Interviewer: The target is Maturase K, with this sequence: MNRILEFCLVRILPLLGHTPQQLLQVLLSPNFYPIGIQVRTGDTNIRGDNPKSWFKFVTGKKSLLPSFEYFFACARDIVDGNQTFLTNTKQVSIAFLISDTTRLRRAALLRWKLPSSCIQSFGNTCRNHEHGLPVIANSNPVLHVAYTSEQLLALRMAMFDIFLFSLCEQHVISAESGFGSIGVFAALKQRNIYSLSTLNKRSCRGRNQHISLVASSYQWSGIR

The starting minibinder is: MNLFERFFSLMIKYPELFSAGAKSPESPETLRKYYKEFEELRKEFKAHYTPEGLEQLLKDFEEL

Co-folded model of the target and the binder:
Amino acid sequence: MNRILEFCLVRILPLLGHTPQQLLQVLLSPNFYPIGIQVRTGDTNIRGDNPKSWFKFVTGKKSLLPSFEYFFACARDIVDGNQTFLTNTKQVSIAFLISDTTRLRRAALLRWKLPSSCIQSFGNTCRNHEHGLPVIANSNPVLHVAYTSEQLLALRMAMFDIFLFSLCEQHVISAESGFGSIGVFAALKQRNIYSLSTLNKRSCRGRNQHISLVASSYQWSGIR
Amino acid sequence: MNLFERFFSLMIKYPELFSAGAKSPESPETLRKYYKEFEELRKEFKAHYTPEGLEQLLKDFEEL
Repeated sequence: MNRILEFCLVRILPLLGHTPQQLLQVLLSPNFYPIGIQVRTGDTNIRGDNPKSWFKFVTGKKSLLPSFEYFFACARDIVDGNQTFLTNTKQVSIAFLISDTTRLRRAALLRWKLPSSCIQSFGNTCRNHEHGLPVIANSNPVLHVAYTSEQLLALRMAMFDIFLFSLCEQHVISAESGFGSIGVFAALKQRNIYSLSTLNKRSCRGRNQHISLVASSYQWSGIR
Repeated sequence: MNLFERFFSLMIKYPELFSAGAKSPESPETLRKYYKEFEELRKEFKAHYTPEGLEQLLKDFEEL
């Protein structure tokens, strides 16, 4: 193996998401309480998403995280509202993040990544995170069905994300996107769904939503 | 049929819930049937929470 390539992978590996095995290990485990977070940052941010800019846009003032932190604040409010249940079941809360940009995913992982030691200990040795809910996210490249020449690969990766999202107990989704709704429909969640808009950047509006599967299917046609 | 094929096939089995242009709101009976089948699948996925089960799920997804 090229020594320069190996060094880059070792030094940048902590900024990568989790492997499919790690995601299944957390999301299928009775020891974790997963909250799904799906964030659509928008086409302008997708077009500016450069995988080669590993550090420049994930830290500091250029990070997307401040603009979309209200999704994570909503997830933290959900955890706070369920603390008695989580204490009684001895579960560790985590967030499973799906984003349409590498920049947001890497920024969230840099700040709140769930350590491998926590996963391997089934939640027993999890570090205290200063600023919120620990985050897991897929390690695979962000591919967009609408913008990639590799549409079959993008679809397969989206199907895996939909499945993983359906394993979550609660969901925080972008109101401007049908993708998160597909994952919620697969889970048949009619409660514990929080739909957030860029027009309202405060934490959760304080209610579970019932989402009609038929009405949401109609909205998918309009969003494409 | 592997578990992932059953998962995605469940959405096809209930086209009145997932088809674009569905003509009516979901019936409570149809929703209860779908929910019951989905929860049975979720239990089967969670039963694969072993090293061997996780490896099998990964192989099953790759075959999809």

All structures and binding outcomes here are computed predictions, not measurements. What does the swap F7L do?

Designer: Predicted affinity falls sharply, so the start remains our reference. In binder helix 1, F7 rests against the target's F163, S166 and A186. With leucine, the binder cannot be placed reliably, suggesting that this version depends on the ring.

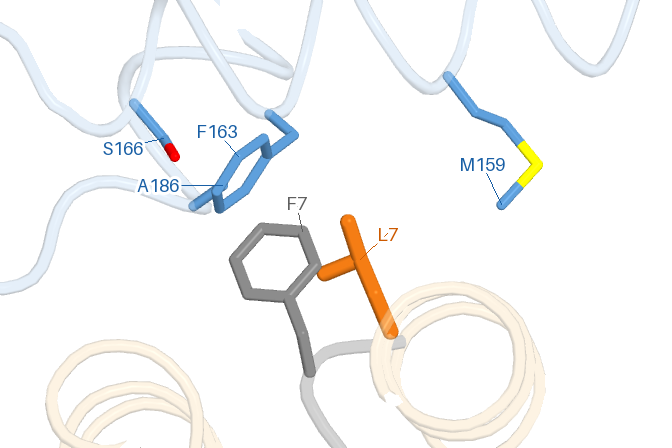
F7L near target F163, S166 and A186, with the old side chain in gray, the new in orange and target residues in blue. Only one of the repeated predictions is pictured each time, with dashes for its possible hydrogen bonds; the text follows the consensus of the predictions, so the two can differ.

Interviewer: What about E26W, in helix 2?

Designer: It ranks about the same and is not kept. Glutamate hydrogen-bonds to target S212 and the L213 backbone, while tryptophan lies against target W220 instead. The gain may simply offset the loss.

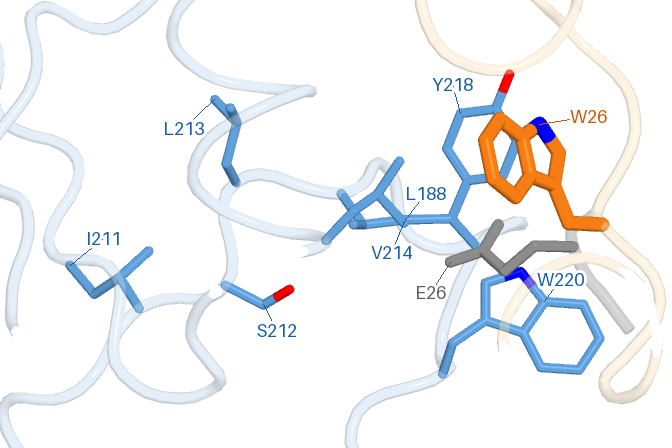
E26W with target S212, L213 and W220.

Interviewer: And Y35Q, further along that helix?

Designer: That swap is predicted to strengthen binding, and the design becomes the reference. Glutamine keeps tyrosine's contact with target L188 and adds a hydrogen bond to its backbone. That bond may help, though the binder also shifts, bringing its M11 onto target F185.

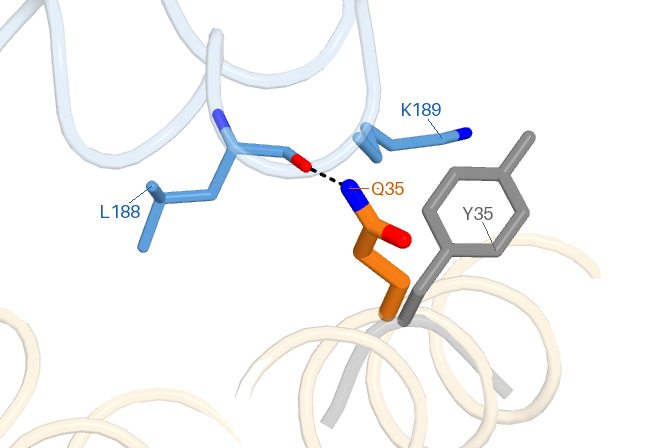
Y35Q beside target L188 and K189.

Interviewer: How does F8L, in helix 1, compare?

Designer: It ranks far worse, so F8 stays. Leucine still reaches target M159, but the binder moves and its F7 leaves target S166. The larger ring may be needed to seat this helix.

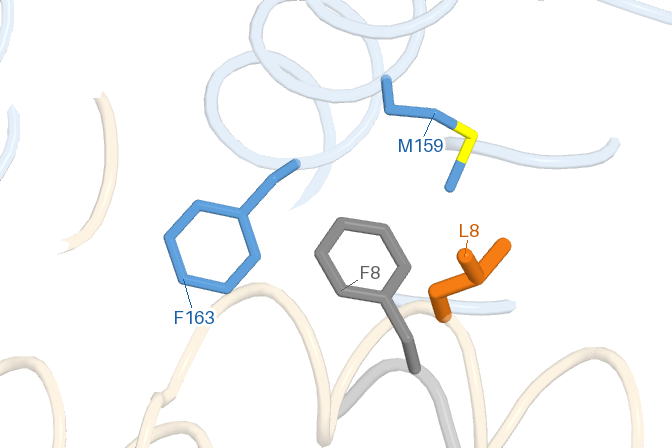
F8L with target M159 and F163.

Interviewer: What happens with F18I, in the same helix?

Designer: Predicted affinity hardly moves, and the reference stands. Phenylalanine touches target F185 and L188, whereas isoleucine meets L213 and S217 as the binder resettles. One set of contacts seems as useful as the other.

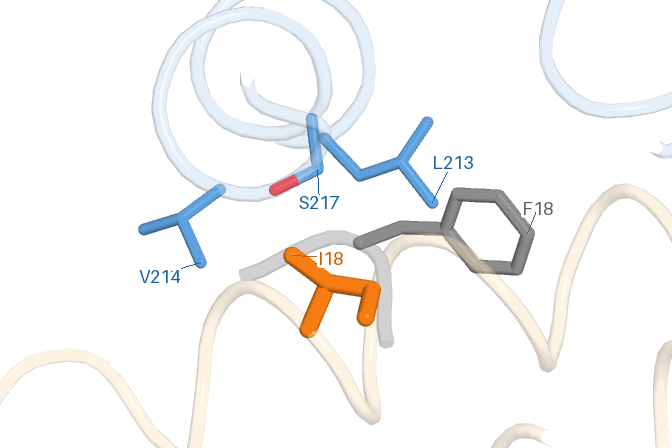
F18I near target L213, V214 and S217, with the old binder overlaid on the new pose.

Interviewer: And K46R+F61D together?

Designer: They are predicted to weaken binding greatly and are dropped. Binder K46, in helix 2, only grazes target L28 and E169, while F61, in helix 3, leans on target F160 and makes a backbone hydrogen bond with R156. The new design has no dependable placement. Putting a charge where a ring meets a nonpolar surface is a plausible cause, but neither swap is isolated.

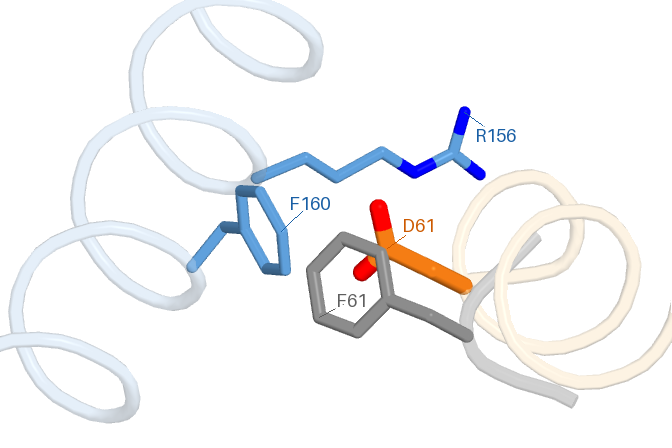
F61D with target R156 and F160.

Interviewer: What does E39S+R42L do in helix 2?

Designer: The ranking is essentially unchanged, so neither is kept. Binder E39 loses its salt bridge to target K189, and R42 loses its bridge to target E169 and its bond to the L167 backbone. Removing arginine's positive charge from beside K189 may compensate.

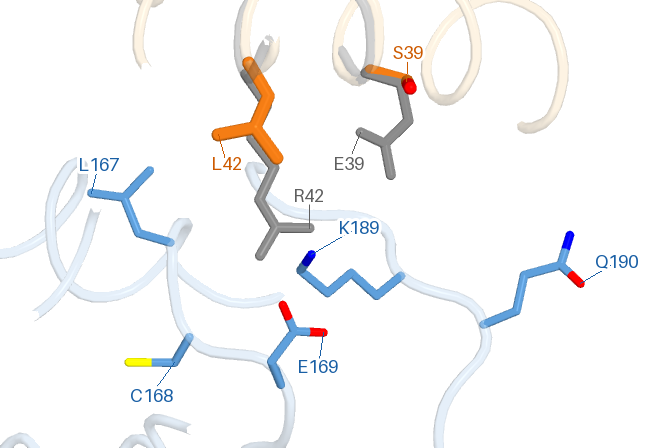
E39S+R42L near target L167, E169 and K189.

Interviewer: What about L64M, at the binder's tail?

Designer: It ranks level with the reference, which stays. Both flexible, nonpolar side chains touch target M159. A new backbone hydrogen bond with target R156 brings no net advantage.

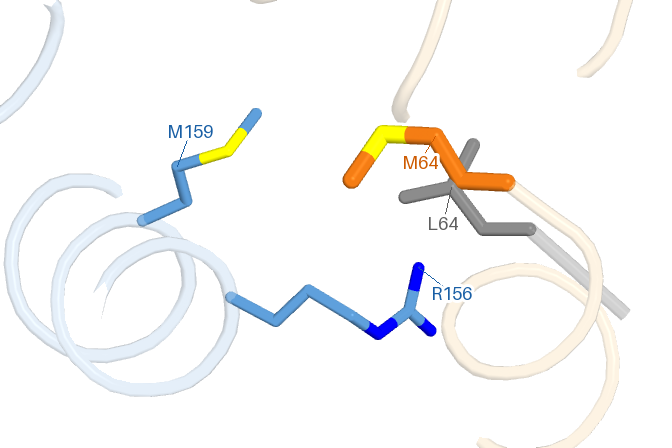
L64M beside target R156 and M159.

Interviewer: Suppose F7L returns, as F7L+F45R?

Designer: Predicted affinity holds steady, and the pair is not adopted. Binder L7 keeps target F163 but loses S166 and F185. In helix 2, R45 retains phenylalanine's contact with target F163, reaches L167, and hydrogen-bonds to S166 and the F163 backbone. Arginine may make up for the smaller L7, but this design also carries Y35Q, which the earlier F7L design lacks.

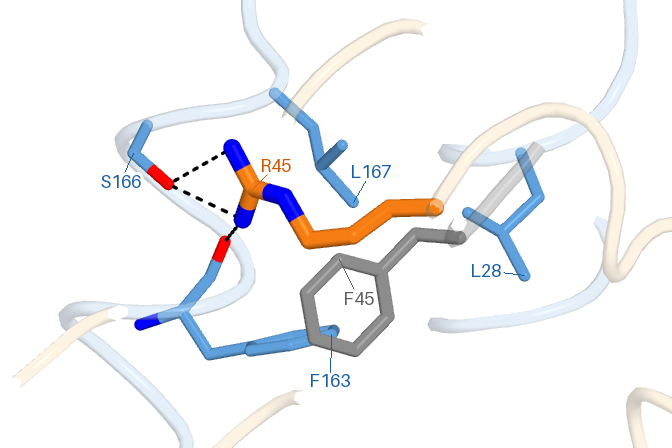
F45R with target F163, S166 and L167.

Interviewer: How does Y34F, in helix 2, fare?

Designer: It ranks worse, so tyrosine stays. Without its hydroxyl, the ring still touches target L188 and adds F185, while binder F18 slips off L188. The hydroxyl has no evident target partner in the reference, so the contacts leave this decline unexplained.

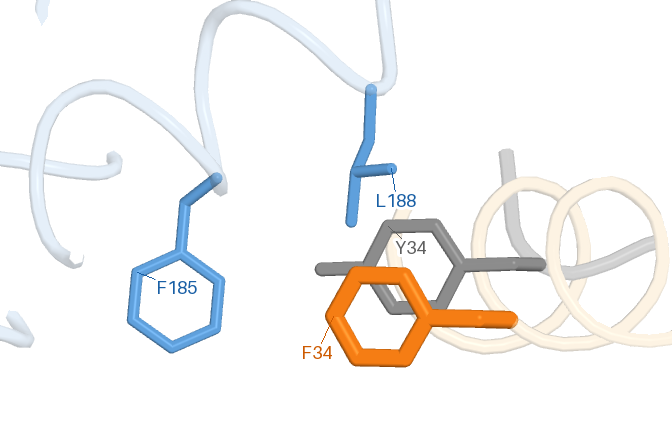
Y34F beside target F185 and L188.

Interviewer: And F38L+F61E?

Designer: Predicted affinity falls, and both are discarded. In helix 2, position 38 trades target S166 and K189 for A186 and L188. Binder E61 still touches target F160 and gains a salt bridge with R156, while binder R42 loses its bridge to target E169. Both designs with an acid at 61 suffer, which hints at a preference for the ring, though each includes another swap.

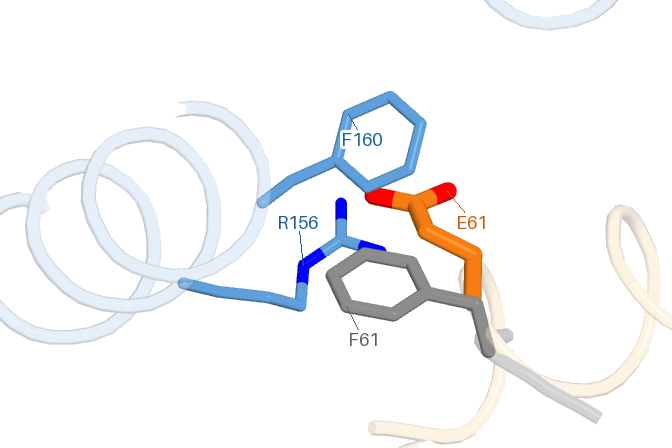
F61E with target R156 and F160.

Interviewer: What comes of P15F+L54I?

Designer: Predicted affinity rises, making this the reference, with Y35Q retained. In helix 1, P15 has no consistent partner, whereas F15 reaches target W220. In helix 3, I54 keeps leucine's contacts with target L24 and Q25 and adds Q21. Aromatic packing, a closer fit at 54, or both could be responsible.

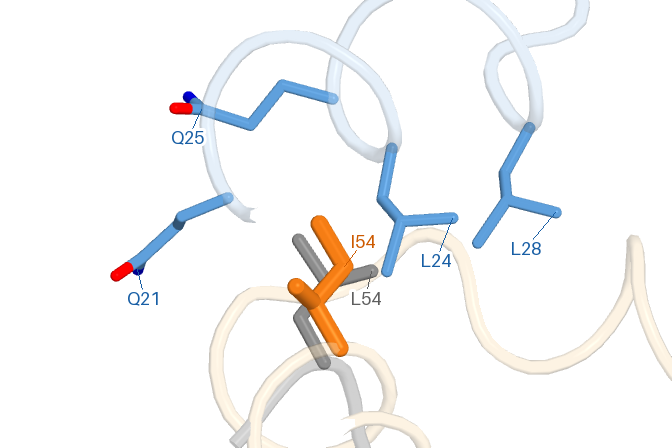
L54I among target Q21, L24, Q25 and L28.

Interviewer: From there, what does F18N do?

Designer: It makes little difference to the ranking and is set aside. Binder F18 now lies on target L213 and V214, and asparagine holds no lasting contact, so that packing looks dispensable.

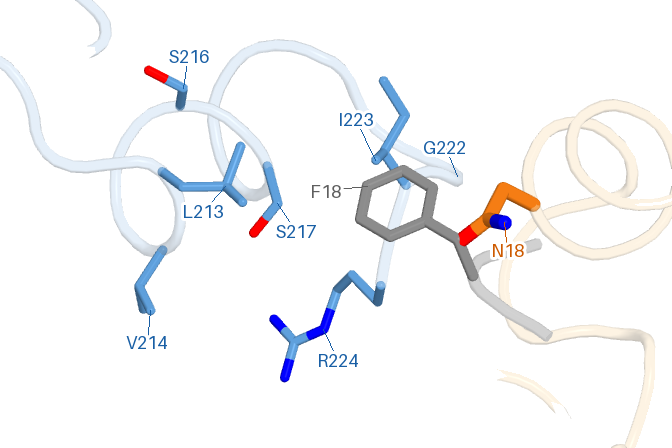
F18N near target L213, V214 and S217.

Interviewer: What about F38E?

Designer: Binding is predicted to stay similar, and the reference is unchanged. Glutamate gives up the ring's contacts with target S166 and L188 but stays against K189 and forms a salt bridge with it. Charge pairing may replace the lost packing.

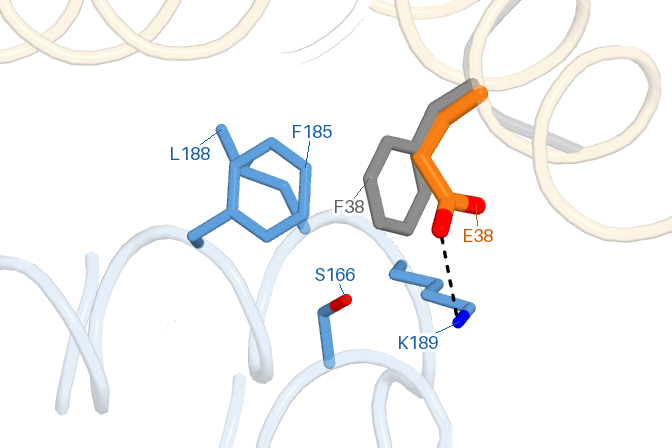
F38E with target S166, L188 and K189.

Interviewer: And R42N?

Designer: The design ranks about even, so R42 remains. Arginine bonds to the backbone of target L167 and C168 and pairs with E169, but sits near the like-charged K189. Asparagine bonds to the target's S166 backbone instead. As with leucine here, attraction and repulsion may disappear together.

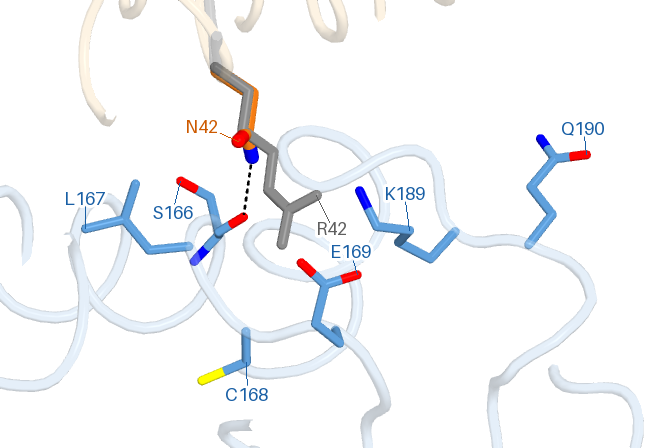
R42N near target S166, L167, E169 and K189.

Interviewer: How does F18A compare?

Designer: Predicted affinity is much the same, and the swap is not carried forward. Alanine only brushes target L213 and S217, losing the ring's fuller contact with L213 and V214. This supports reading position 18 as tolerant.

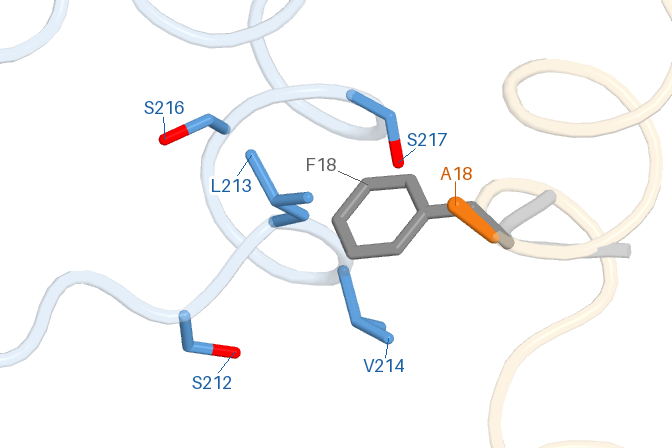
F18A with target L213, V214 and S217.

Interviewer: What happens with M11P, in helix 1?

Designer: There is no clear change in rank, so methionine stays. Both residues touch target F185. Proline usually strains a helix, but no net cost shows here, as binder F18 and Y34 take over from Y14 and F38 against target L188.

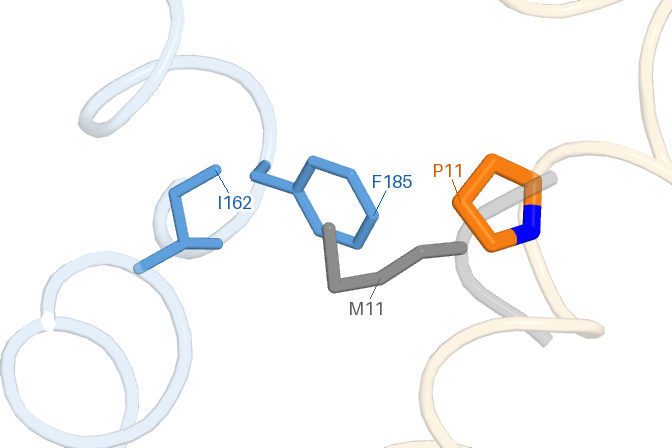
M11P beside target I162 and F185.

Interviewer: And F38I+Y49F, in helix 2?

Designer: The pair ranks alongside the reference and is not kept. Binder I38 holds target L188 but loses S166 and K189. F49 keeps tyrosine's contact with target L28 and adds S29, P30 and F122. The effects may cancel, or both may be small.

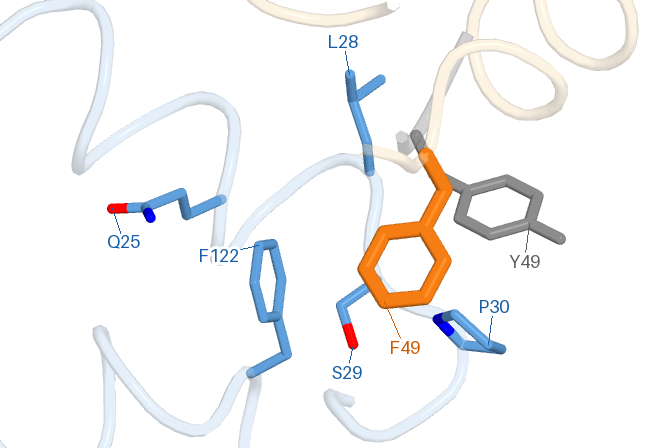
Y49F with target L28, S29, P30 and F122.

Interviewer: Which design ranks best overall?

Designer: Y35Q+P15F+L54I, which ranks far better than the start and has a confidently predicted interface: MNLFERFFSLMIKYFELFSAGAKSPESPETLRKYQKEFEELRKEFKAHYTPEGIEQLLKDFEEL

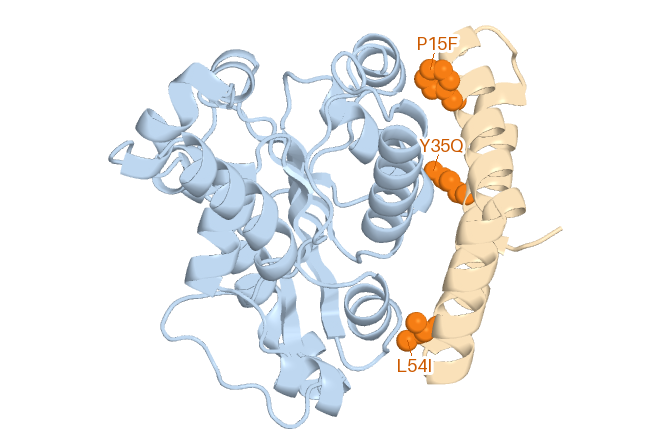
The whole final complex, with the target in pale blue, the binder in pale orange and the Y35Q+P15F+L54I side chains as orange spheres.

Interviewer: What does this target want from a binder?

Designer: The predictions favor an aromatic core, with binder F4, F7, F8, F45 and F61 covering the target helix that bears M159, F160 and F163. They favor glutamine at binder position 35, beside target L188, although its backbone hydrogen bond is absent from the final model. They also favor, as a pair, an aromatic ring at 15 against target W220 and isoleucine at 54 against target Q21, L24 and Q25.

Binder positions 18, 38 and 42 accept quite different side chains, and an added salt bridge or hydrogen bond does not reliably raise predicted affinity. The swaps to avoid are leucine at 8, leucine at 7 without supporting changes, removal of the Y34 hydroxyl and, probably, an acidic side chain at 61.